The target is the S1 motif domain-containing protein from Streptomyces, which may be shown here as a single domain.

Target sequence: MTFSDHQELDVTVVAVAPVGARVEVGGVAGFIDQVMHASWWDESVAPPRIGDEIHVVVLDADREPPRMSALQRDIEIAQRLRGTRSV

Starting binder, a 76-residue minibinder: SSEAWFNKNMKKLLSTVRELVKEYPSEESRKLLENIEKGYEEFRKAPSLEKKREILEKMKIELRKLFDILEKVIFQ

Folding the sequences together gives this model.
């Protein structure tokens, strides 16, 4: 399974560290930097925990593992870019 | 406040990444950490929100690179 930049996914958190979270979907790994999750920016948002399901967008599919973002702003930007590409 | 919360999390992050760079040393990660620490000192001393924002944007670039290195060694 391969991902594309700007693709949206639902992923599961499988590991957490100070620098971010490793996630998986369909046997494919991803990484969310700590600053790519709302909890870094908003104290009312809980940090990711193992087992959490998170909606994300692929930022860099060519990275190993792919870099992803759980930030709503990044998701909205990707939606616009996919719409522009389709037109 | 949002700035107070940001400073608390940044200090905690820097303390943690210092230990990780010490545990998993490389020339690139040491240099990135050095630049990030200098950037944070400049951020704290900056006289305006515009200057603070500018410094933070530069720091984000280097933090992303450092996180890439550390993620690979921690989760390998």
């Amino acid at each position: 399974m391969t991902f594309s930049d700007h693709q949206e996914l639902d992923v599961t958190v499988v590991a957490v560290a100070p620098v971010g979270a490793r996630v998986e979907v369909g046997g494919v790994a991803g990484f969310i930097d700590q600053v790519m999750h709302a909890s870094w920016w908003d104290e009312s948002v809980a940090p990711p925990r193992i087992g959490d399901e998170i909606h994300v967008v692929v930022l860099d599919a060519d990275r190993e593992p792919p870099r992803m973002s759980a930030l709503q702003r990044d998701i909205e930007i990707a939606q616009r870019l996919r719409g522009t590409r389709s037109v | 406040s949002s700035e107070a919360w940001f400073n608390k999390n940044m200090k905690k992050l820097l303390s943690t990444v210092r230990e990780l760079v010490k545990e998993y040393p490389s020339e690139e990660s040491r240099k990135l950490l050095e630049n990030i620490e200098k950037g944070y000192e400049e951020f704290r001393k900056a006289p305006s929100l515009e200057k603070k924002r500018e410094i933070l944007e530069k720091m984000k670039i280097e933090l992303r690179k450092l996180f890439d290195i550390l993620e690979k060694v921690i989760f390998q």

The structures and the binding effects reported here are all computed with a model; none is measured in the laboratory.

Trial 1 applies K60Q/F75I to the incumbent, the best design so far, which at this point is the starting binder. Variant K60Q/F75I is predicted to be affinity-lowering, so the incumbent stays. In the incumbent, K60 on helix 3 lies against the target's W41, while F75, in the loop just after that helix, packs against the target's A15, A17, R22 and F31. The model finds no dependable placement for the changed binder, so the new contacts cannot be read. One possible reason is that isoleucine lacks the aromatic ring that F75 offers this pocket, but the two changes are not separated.

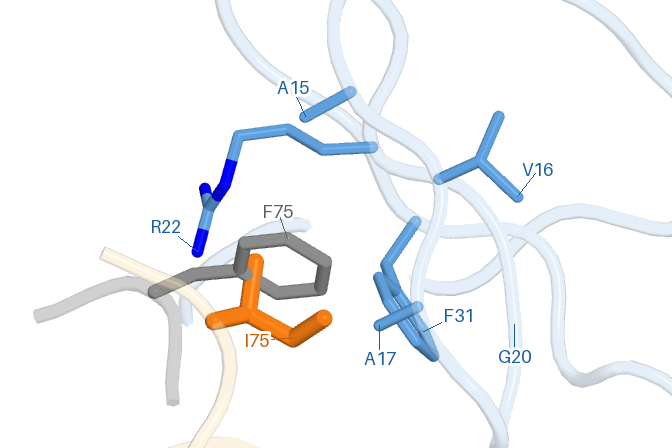
Close-up of F75I, with the old side chain in gray, the new one in orange and the target's A15, V16, A17, G20, R22 and F31 in blue. Throughout, dashed lines are the polar contacts of just the one model drawn; the text counts only contacts that most of the models share.

Trial 2 applies W5F/K60L/F67L. Against the target, the W5F/K60L/F67L form is predicted to perform far better than the incumbent, and all three changes are carried forward. On helix 1, F5 keeps the contacts of W5 with the target's W41 and E43 and adds D42. On helix 3, L60 holds W41 and gains V35, while L67 keeps V19 and D33 but gives up V35. Nearby, the binder's R64 now reaches the target's V35 and M36, and the backbone of D68 hydrogen-bonds to R63; F75 loses F31. Replacing a charged lysine with leucine beside W41 and V35 probably suits these nonpolar surfaces, though the gain belongs to the set.

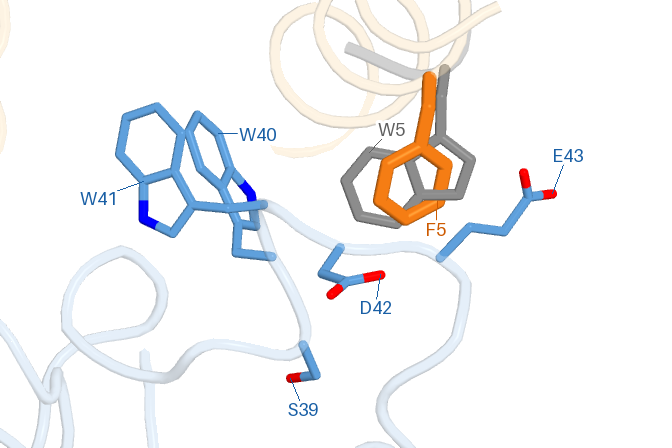
Close-up of W5F with the target's S39, W40, W41, D42 and E43.

Trial 3 applies F5L/L70W/F75Q. With F5L/L70W/F75Q, the predicted affinity of the binder for the target falls sharply, and the incumbent stays. Before the change, F5 packs against the target's W41, D42 and E43, L70 on helix 3 touches V19, and F75 rests on A15, A17 and R22. No reliable pose emerges for the variant, so the fate of each contact is unknown. Losing two aromatic side chains at once, one of them to polar glutamine, may be costly, but the trial cannot say which change matters most.

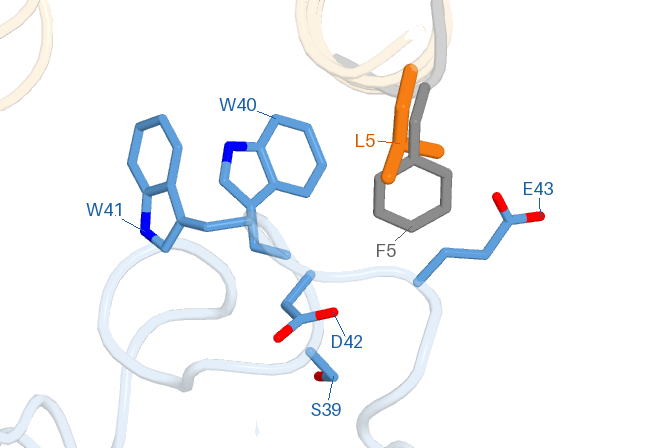
Close-up of F5L with the target's S39, W40, W41, D42 and E43.

Trial 4 applies D68W alone. D68W appears detrimental to binding in the model, and the incumbent stays. In the incumbent, D68 on helix 3 forms salt bridges with the target's R63 and R67, although it also sits near D33, a like charge. W68 packs against F31, R63, E64 and R67, but the salt bridges go, and the neighboring E71 loses its own salt bridge with R63. The likely cost is the loss of negative charge facing the arginines, which the added packing does not repay.

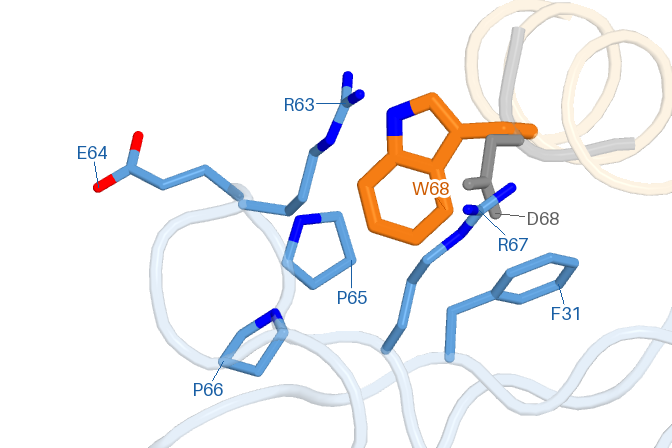
Close-up of D68W with the target's F31, R63, E64, P65, P66 and R67.

Trial 5 applies L13R/L67R. Binding with L13R/L67R is predicted to worsen greatly, and the incumbent stays. L13, on helix 1, packs against the target's W40, and L67, on helix 3, against V19 and D33. The model offers no trustworthy arrangement for the double variant. Placing positive charge where leucine meets W40 and V19 probably disfavors both contacts, but the shares of the two changes remain unknown.

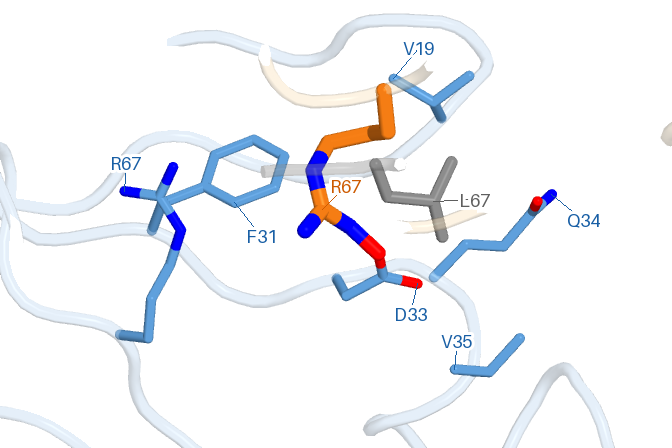
Close-up of L67R with the target's V19, F31, D33, Q34, V35 and R67.

Trial 6 applies F75G alone. Incorporating F75G is predicted to reduce affinity strongly, and the incumbent stays. F75 packs against the target's A15, A17 and R22; G75 has only a marginal contact with R22. The loss spreads along helix 3, where E71 leaves the target's P65 and I74 leaves V19. The simplest inference is that glycine, with no side chain, leaves this part of the target uncovered.

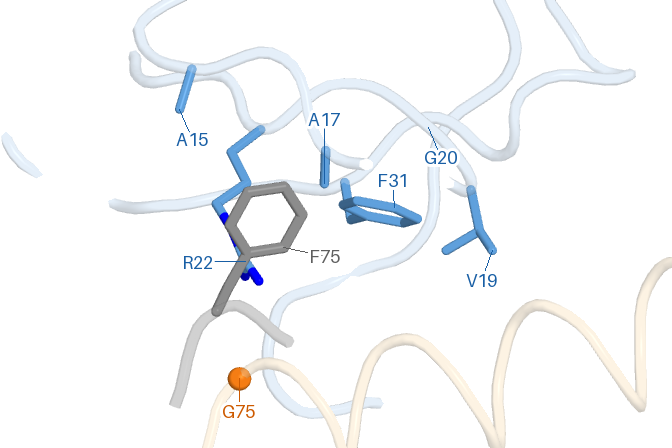
Close-up of F75G with the target's A15, A17, V19, G20, R22 and F31.

Trial 7 applies I74V alone. Variant I74V is predicted to be affinity-enhancing, and V74 is carried forward. The residue sits at the end of helix 3 and packs against the target's V19 both before and after the change. What differs is next door: F75 adds contacts with the target's V16 and F31. The slightly smaller valine may leave F75 freer to settle against the target, though this is only an inference from the contacts.

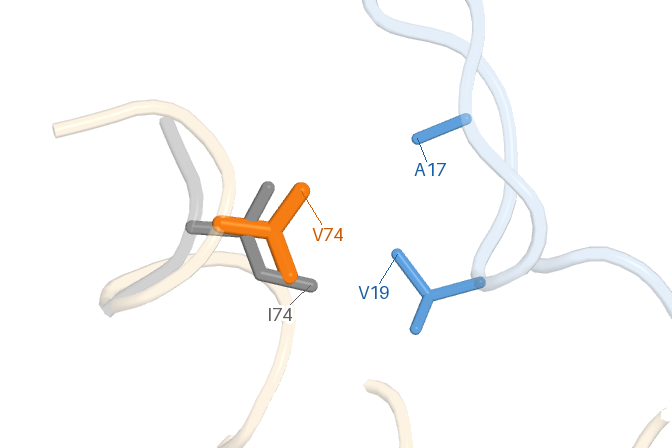
Close-up of I74V with the target's A17 and V19.

Trial 8 applies L60I/L67D/F75L. Against the target, the L60I/L67D/F75L form is predicted to perform far worse than the incumbent, which stays. In the incumbent, L60 packs against the target's V35 and W41, L67 against V19 and D33, and F75 against A15, V16, A17, R22 and F31. The variant has no confidently modeled interface to compare. L67D is a plausible contributor, since it brings negative charge to a site beside the target's own D33, but the three effects are not separated.

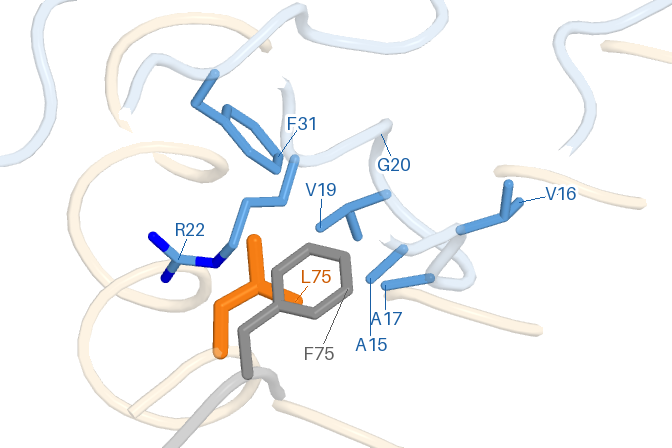
Close-up of F75L with the target's A15, V16, A17, V19, G20, R22 and F31.

Trial 9 applies D68K alone. With D68K, the predicted affinity of the binder for the target falls steeply, and the incumbent stays. D68 makes salt bridges with the target's R63 and R67, and its backbone hydrogen-bonds to R63. K68 still packs against R63 but loses those bonds and lies close to R67, a like charge. Reversing the charge in front of two arginines is the probable cause.

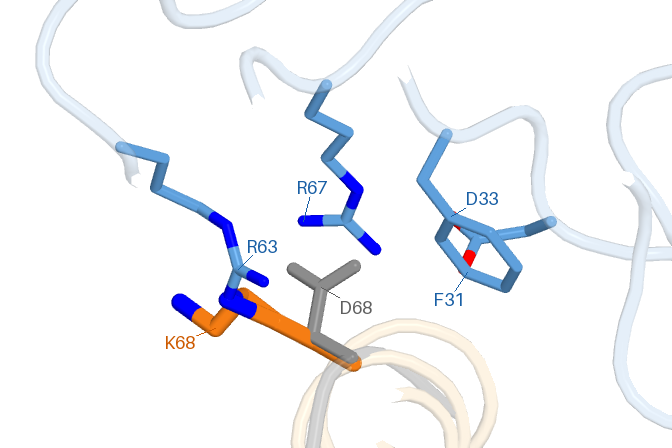
Close-up of D68K with the target's F31, D33, R63 and R67.

Trial 10 applies N9M/L13F/F75W. N9M/L13F/F75W appears strongly detrimental to binding in the model, and the incumbent stays. On helix 1, the side chain of N9 hydrogen-bonds to the backbone of the target's W40; M9 still packs there but loses the bond. F13 leaves W40 for Q34. W75 keeps A15, V16, A17 and R22 but not F31. Elsewhere, L60 loses V35, and E71 exchanges P65 for V19. The lost hydrogen bond may contribute, since methionine's side chain cannot replace asparagine's polar group, but three changes act together.

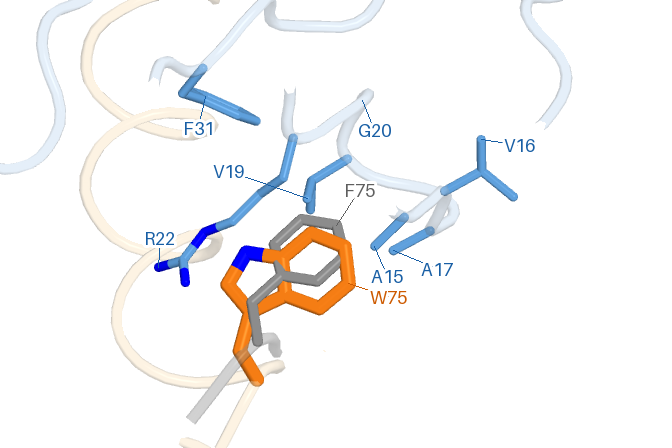
Close-up of F75W with the target's A15, V16, A17, V19, G20, R22 and F31.

Trial 11 applies F6Y alone. Binding with F6Y is predicted to worsen, and the incumbent stays. F6, on helix 1, packs against both W40 and W41 of the target, whereas Y6 keeps only W41. At the far end of the interface, V74 also loses V19. The added hydroxyl makes the ring more polar, which may suit this tryptophan-lined site less well.

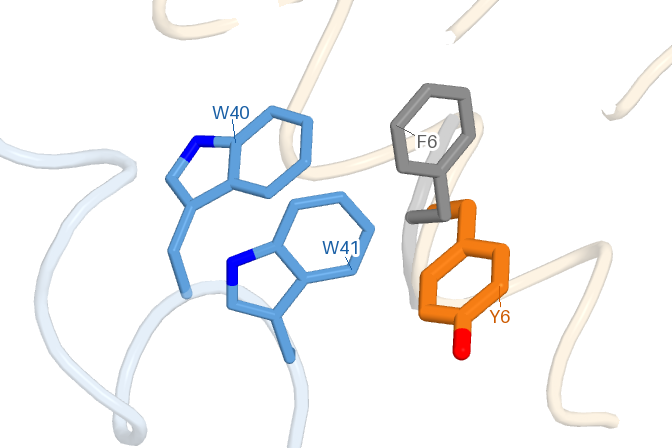
Close-up of F6Y with the target's W40 and W41.

Trial 12 applies F6I/L67Y. Incorporating F6I/L67Y is predicted to reduce affinity, and the incumbent stays. I6 retains both target tryptophans, W40 and W41. Y67 keeps V19 and D33, adds F31 and Q34, and hydrogen-bonds to Q34. Two other contacts appear as well, from R64 to the target's R67 and from F75 to A21. By contacts alone the interface looks fuller, so they do not explain the decline, and neither change can be singled out.

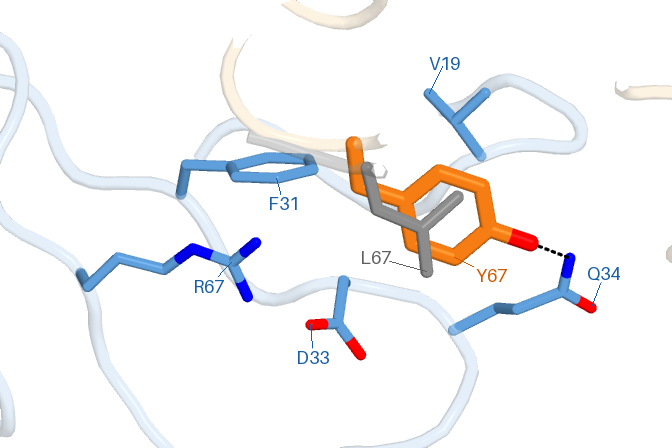
Close-up of L67Y with the target's V19, F31, D33, Q34 and R67.

Trial 13 applies L60E alone. Variant L60E is predicted to be affinity-lowering, and the incumbent stays. L60 packs against the target's V35 and W41; E60 holds no steady contact with the target, and L56, one turn earlier on helix 3, also loses W41. A charged side chain is probably a poor match for this nonpolar patch.

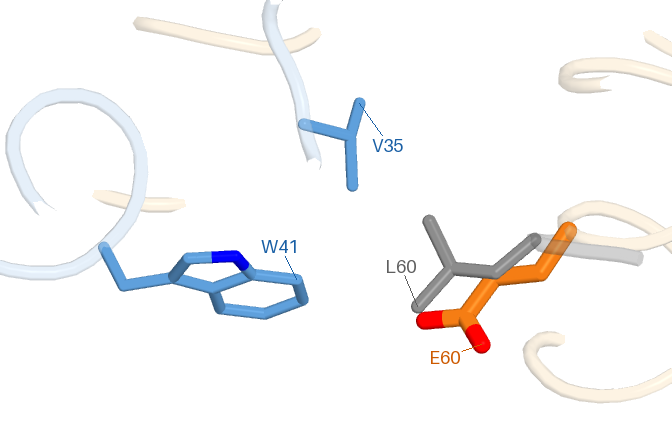
Close-up of L60E with the target's V35 and W41.

Trial 14 applies F75I alone, now on the improved background. Against the target, the F75I form is predicted to perform far worse than the incumbent, which stays. F75 touches the target's A15, V16, A17, R22 and F31, while I75 keeps only A17 and R22. On helix 3, E71 loses P65, V74 loses V19, and the side chain of K72 loses its hydrogen bond to the backbone of E64. Isoleucine is smaller than phenylalanine and has no ring, which probably leaves it unable to cover the same surface.

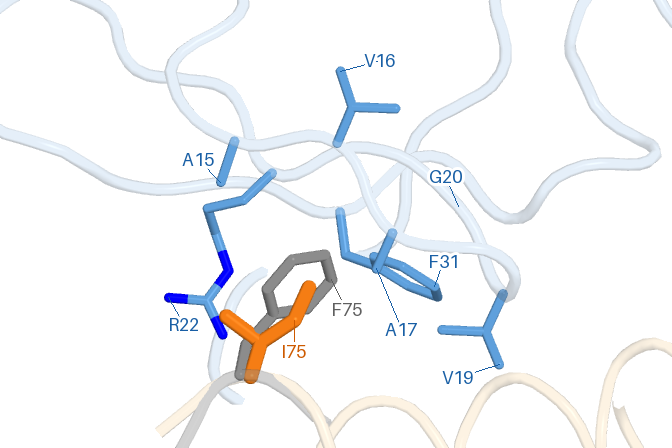
Close-up of F75I with the target's A15, V16, A17, V19, G20, R22 and F31.

Trial 15 applies L13W/L20I. With L13W/L20I, the predicted affinity of the binder for the target falls, and the incumbent stays. W13 still packs against the target's W40, and I20, farther along helix 1, makes the same marginal contact with V19 as L20. Helix 3 even gains contacts, L63 with V35 and L70 with V19. Nothing in these contacts accounts for the loss.

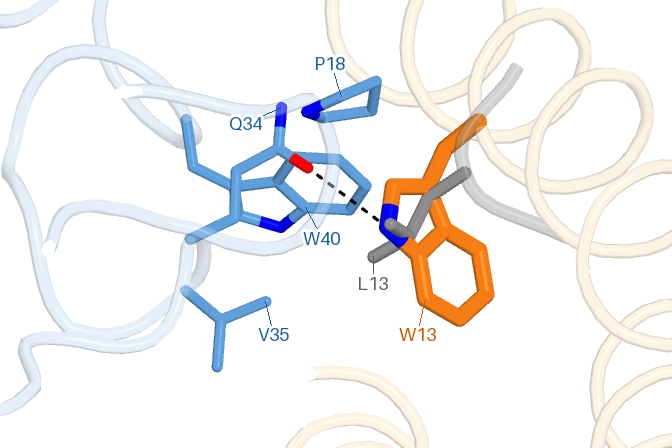
Close-up of L13W with the target's P18, Q34, V35 and W40.

Trial 16 applies R64H/D68M. R64H/D68M appears beneficial to binding in the model, and both changes are carried forward. On helix 3, R64 packs against the target's M36; H64 keeps that contact, adds V35 and R67, and hydrogen-bonds to D33. M68 gives up the salt bridges of D68 with R63 and R67 but still packs against both, gains F31 and keeps the backbone hydrogen bond to R63. L60 loses V35. Removing the negative charge near D33 may help offset the lost salt bridges, as may the new bond from H64, but the pair is not separated.

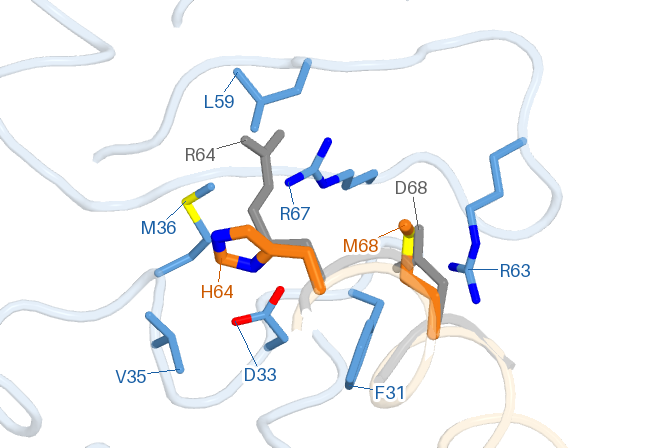
Close-up of D68M/R64H with the target's F31, D33, V35, M36, L59, R63 and R67.

Trial 17 applies L13K/L67I. Binding with L13K/L67I is predicted to worsen greatly, and the incumbent stays. K13 still packs against the target's W40, and I67 keeps V19 and D33 while adding F31 and Q34. The losses are elsewhere on helix 3: L56 leaves W41, and V74 leaves V19. A positive charge at position 13 may fit poorly beside W40, but the trial does not isolate it from L67I.

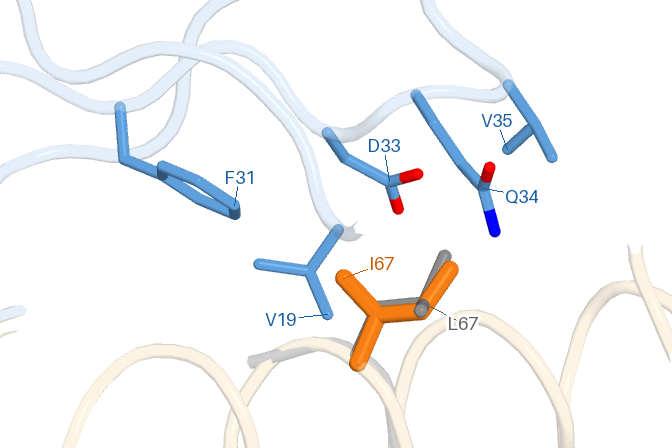
Close-up of L67I with the target's V19, F31, D33, Q34 and V35.

Trial 18 applies N9Y/L13A. Incorporating N9Y/L13A is predicted to reduce affinity greatly, and the incumbent stays. Y9 packs against the target's W40 and E43 but loses the hydrogen bond that N9 makes to the backbone of W40. A13 still touches W40. K8 gains a salt bridge with E43, and H64 a hydrogen bond to R67, yet L56 and L60 both lose W41. Alanine's small side chain probably fills less space beside W40, though the two changes cannot be told apart.

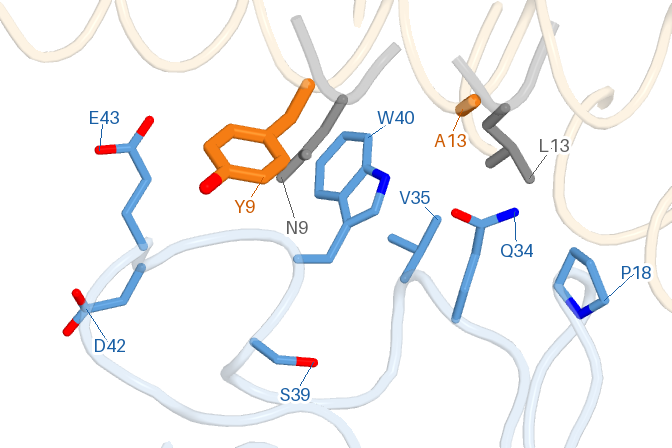
Close-up of N9Y/L13A with the target's P18, Q34, V35, S39, W40, D42 and E43.

Trial 19 applies F5Y/M68L. Variant F5Y/M68L is predicted to be affinity-preserving, and the incumbent stays, with F5 and M68. Y5 keeps the target's W41, D42 and E43 and adds a side-chain hydrogen bond to the backbone of S39. L68 keeps every contact of M68, with F31, R63 and R67, including the backbone hydrogen bond to R63. H64, however, no longer packs against R67. The near-complete match in contacts agrees with the level outcome.

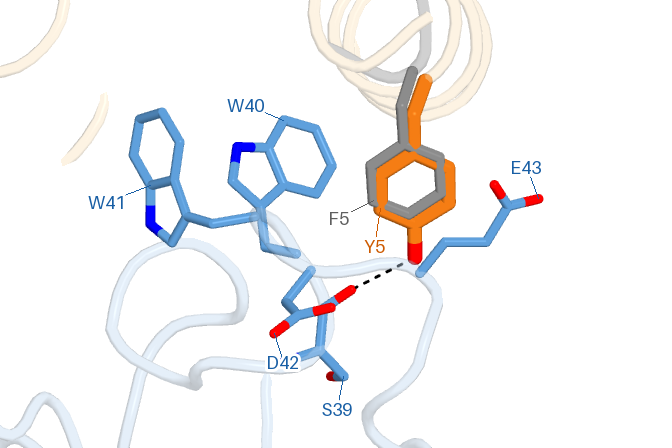
Close-up of F5Y with the target's S39, W40, W41, D42 and E43.

The best design overall is therefore the one from trial 16. It carries W5F, K60L, R64H, F67L, D68M and I74V, and is predicted to bind far better than the starting binder.

Final binder: SSEAFFNKNMKKLLSTVRELVKEYPSEESRKLLENIEKGYEEFRKAPSLEKKREILEKMLIELHKLLMILEKVVFQ

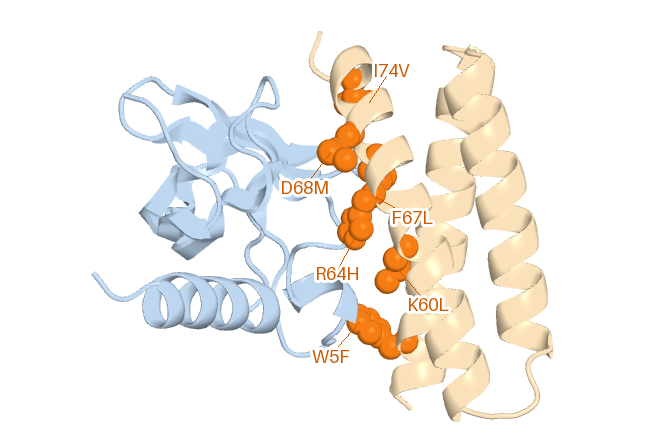
The whole final complex, with the target in pale blue, the binder in pale orange and the side chains that differ from the start as orange spheres.

For this target, the predictions favor a binder that covers two nonpolar areas and treats the charged edge between them with care. The clearest demand is phenylalanine at position 75, against A15, V16, A17, R22 and F31. Glycine and isoleucine each fail there alone in the model, and glutamine, leucine and tryptophan fail in combinations.

Around W40 and W41, the predictions favor phenylalanine at position 6 and leucine at positions 13 and 60. Glutamate at 60 is unfavorable by itself; the evidence against every replacement at 13 comes from combinations. Position 5 suits an aromatic side chain, with tyrosine seemingly tolerated. Asparagine at 9 is worth keeping for its bond to the backbone of W40, though both of its replacements were tried alongside other changes.

Near V19, valine at 74 is favored over isoleucine, and leucine at 67 outlasts arginine, aspartate, tyrosine and isoleucine, all tested in company. Beside R63 and R67, lysine at 68 is best avoided, and tryptophan also does poorly. Methionine works there together with histidine at 64, and leucine appears equivalent, but whether methionine would help without that histidine remains open. E71, which bridges R22 and R63, was never varied; keeping it is a reasonable default rather than a tested rule.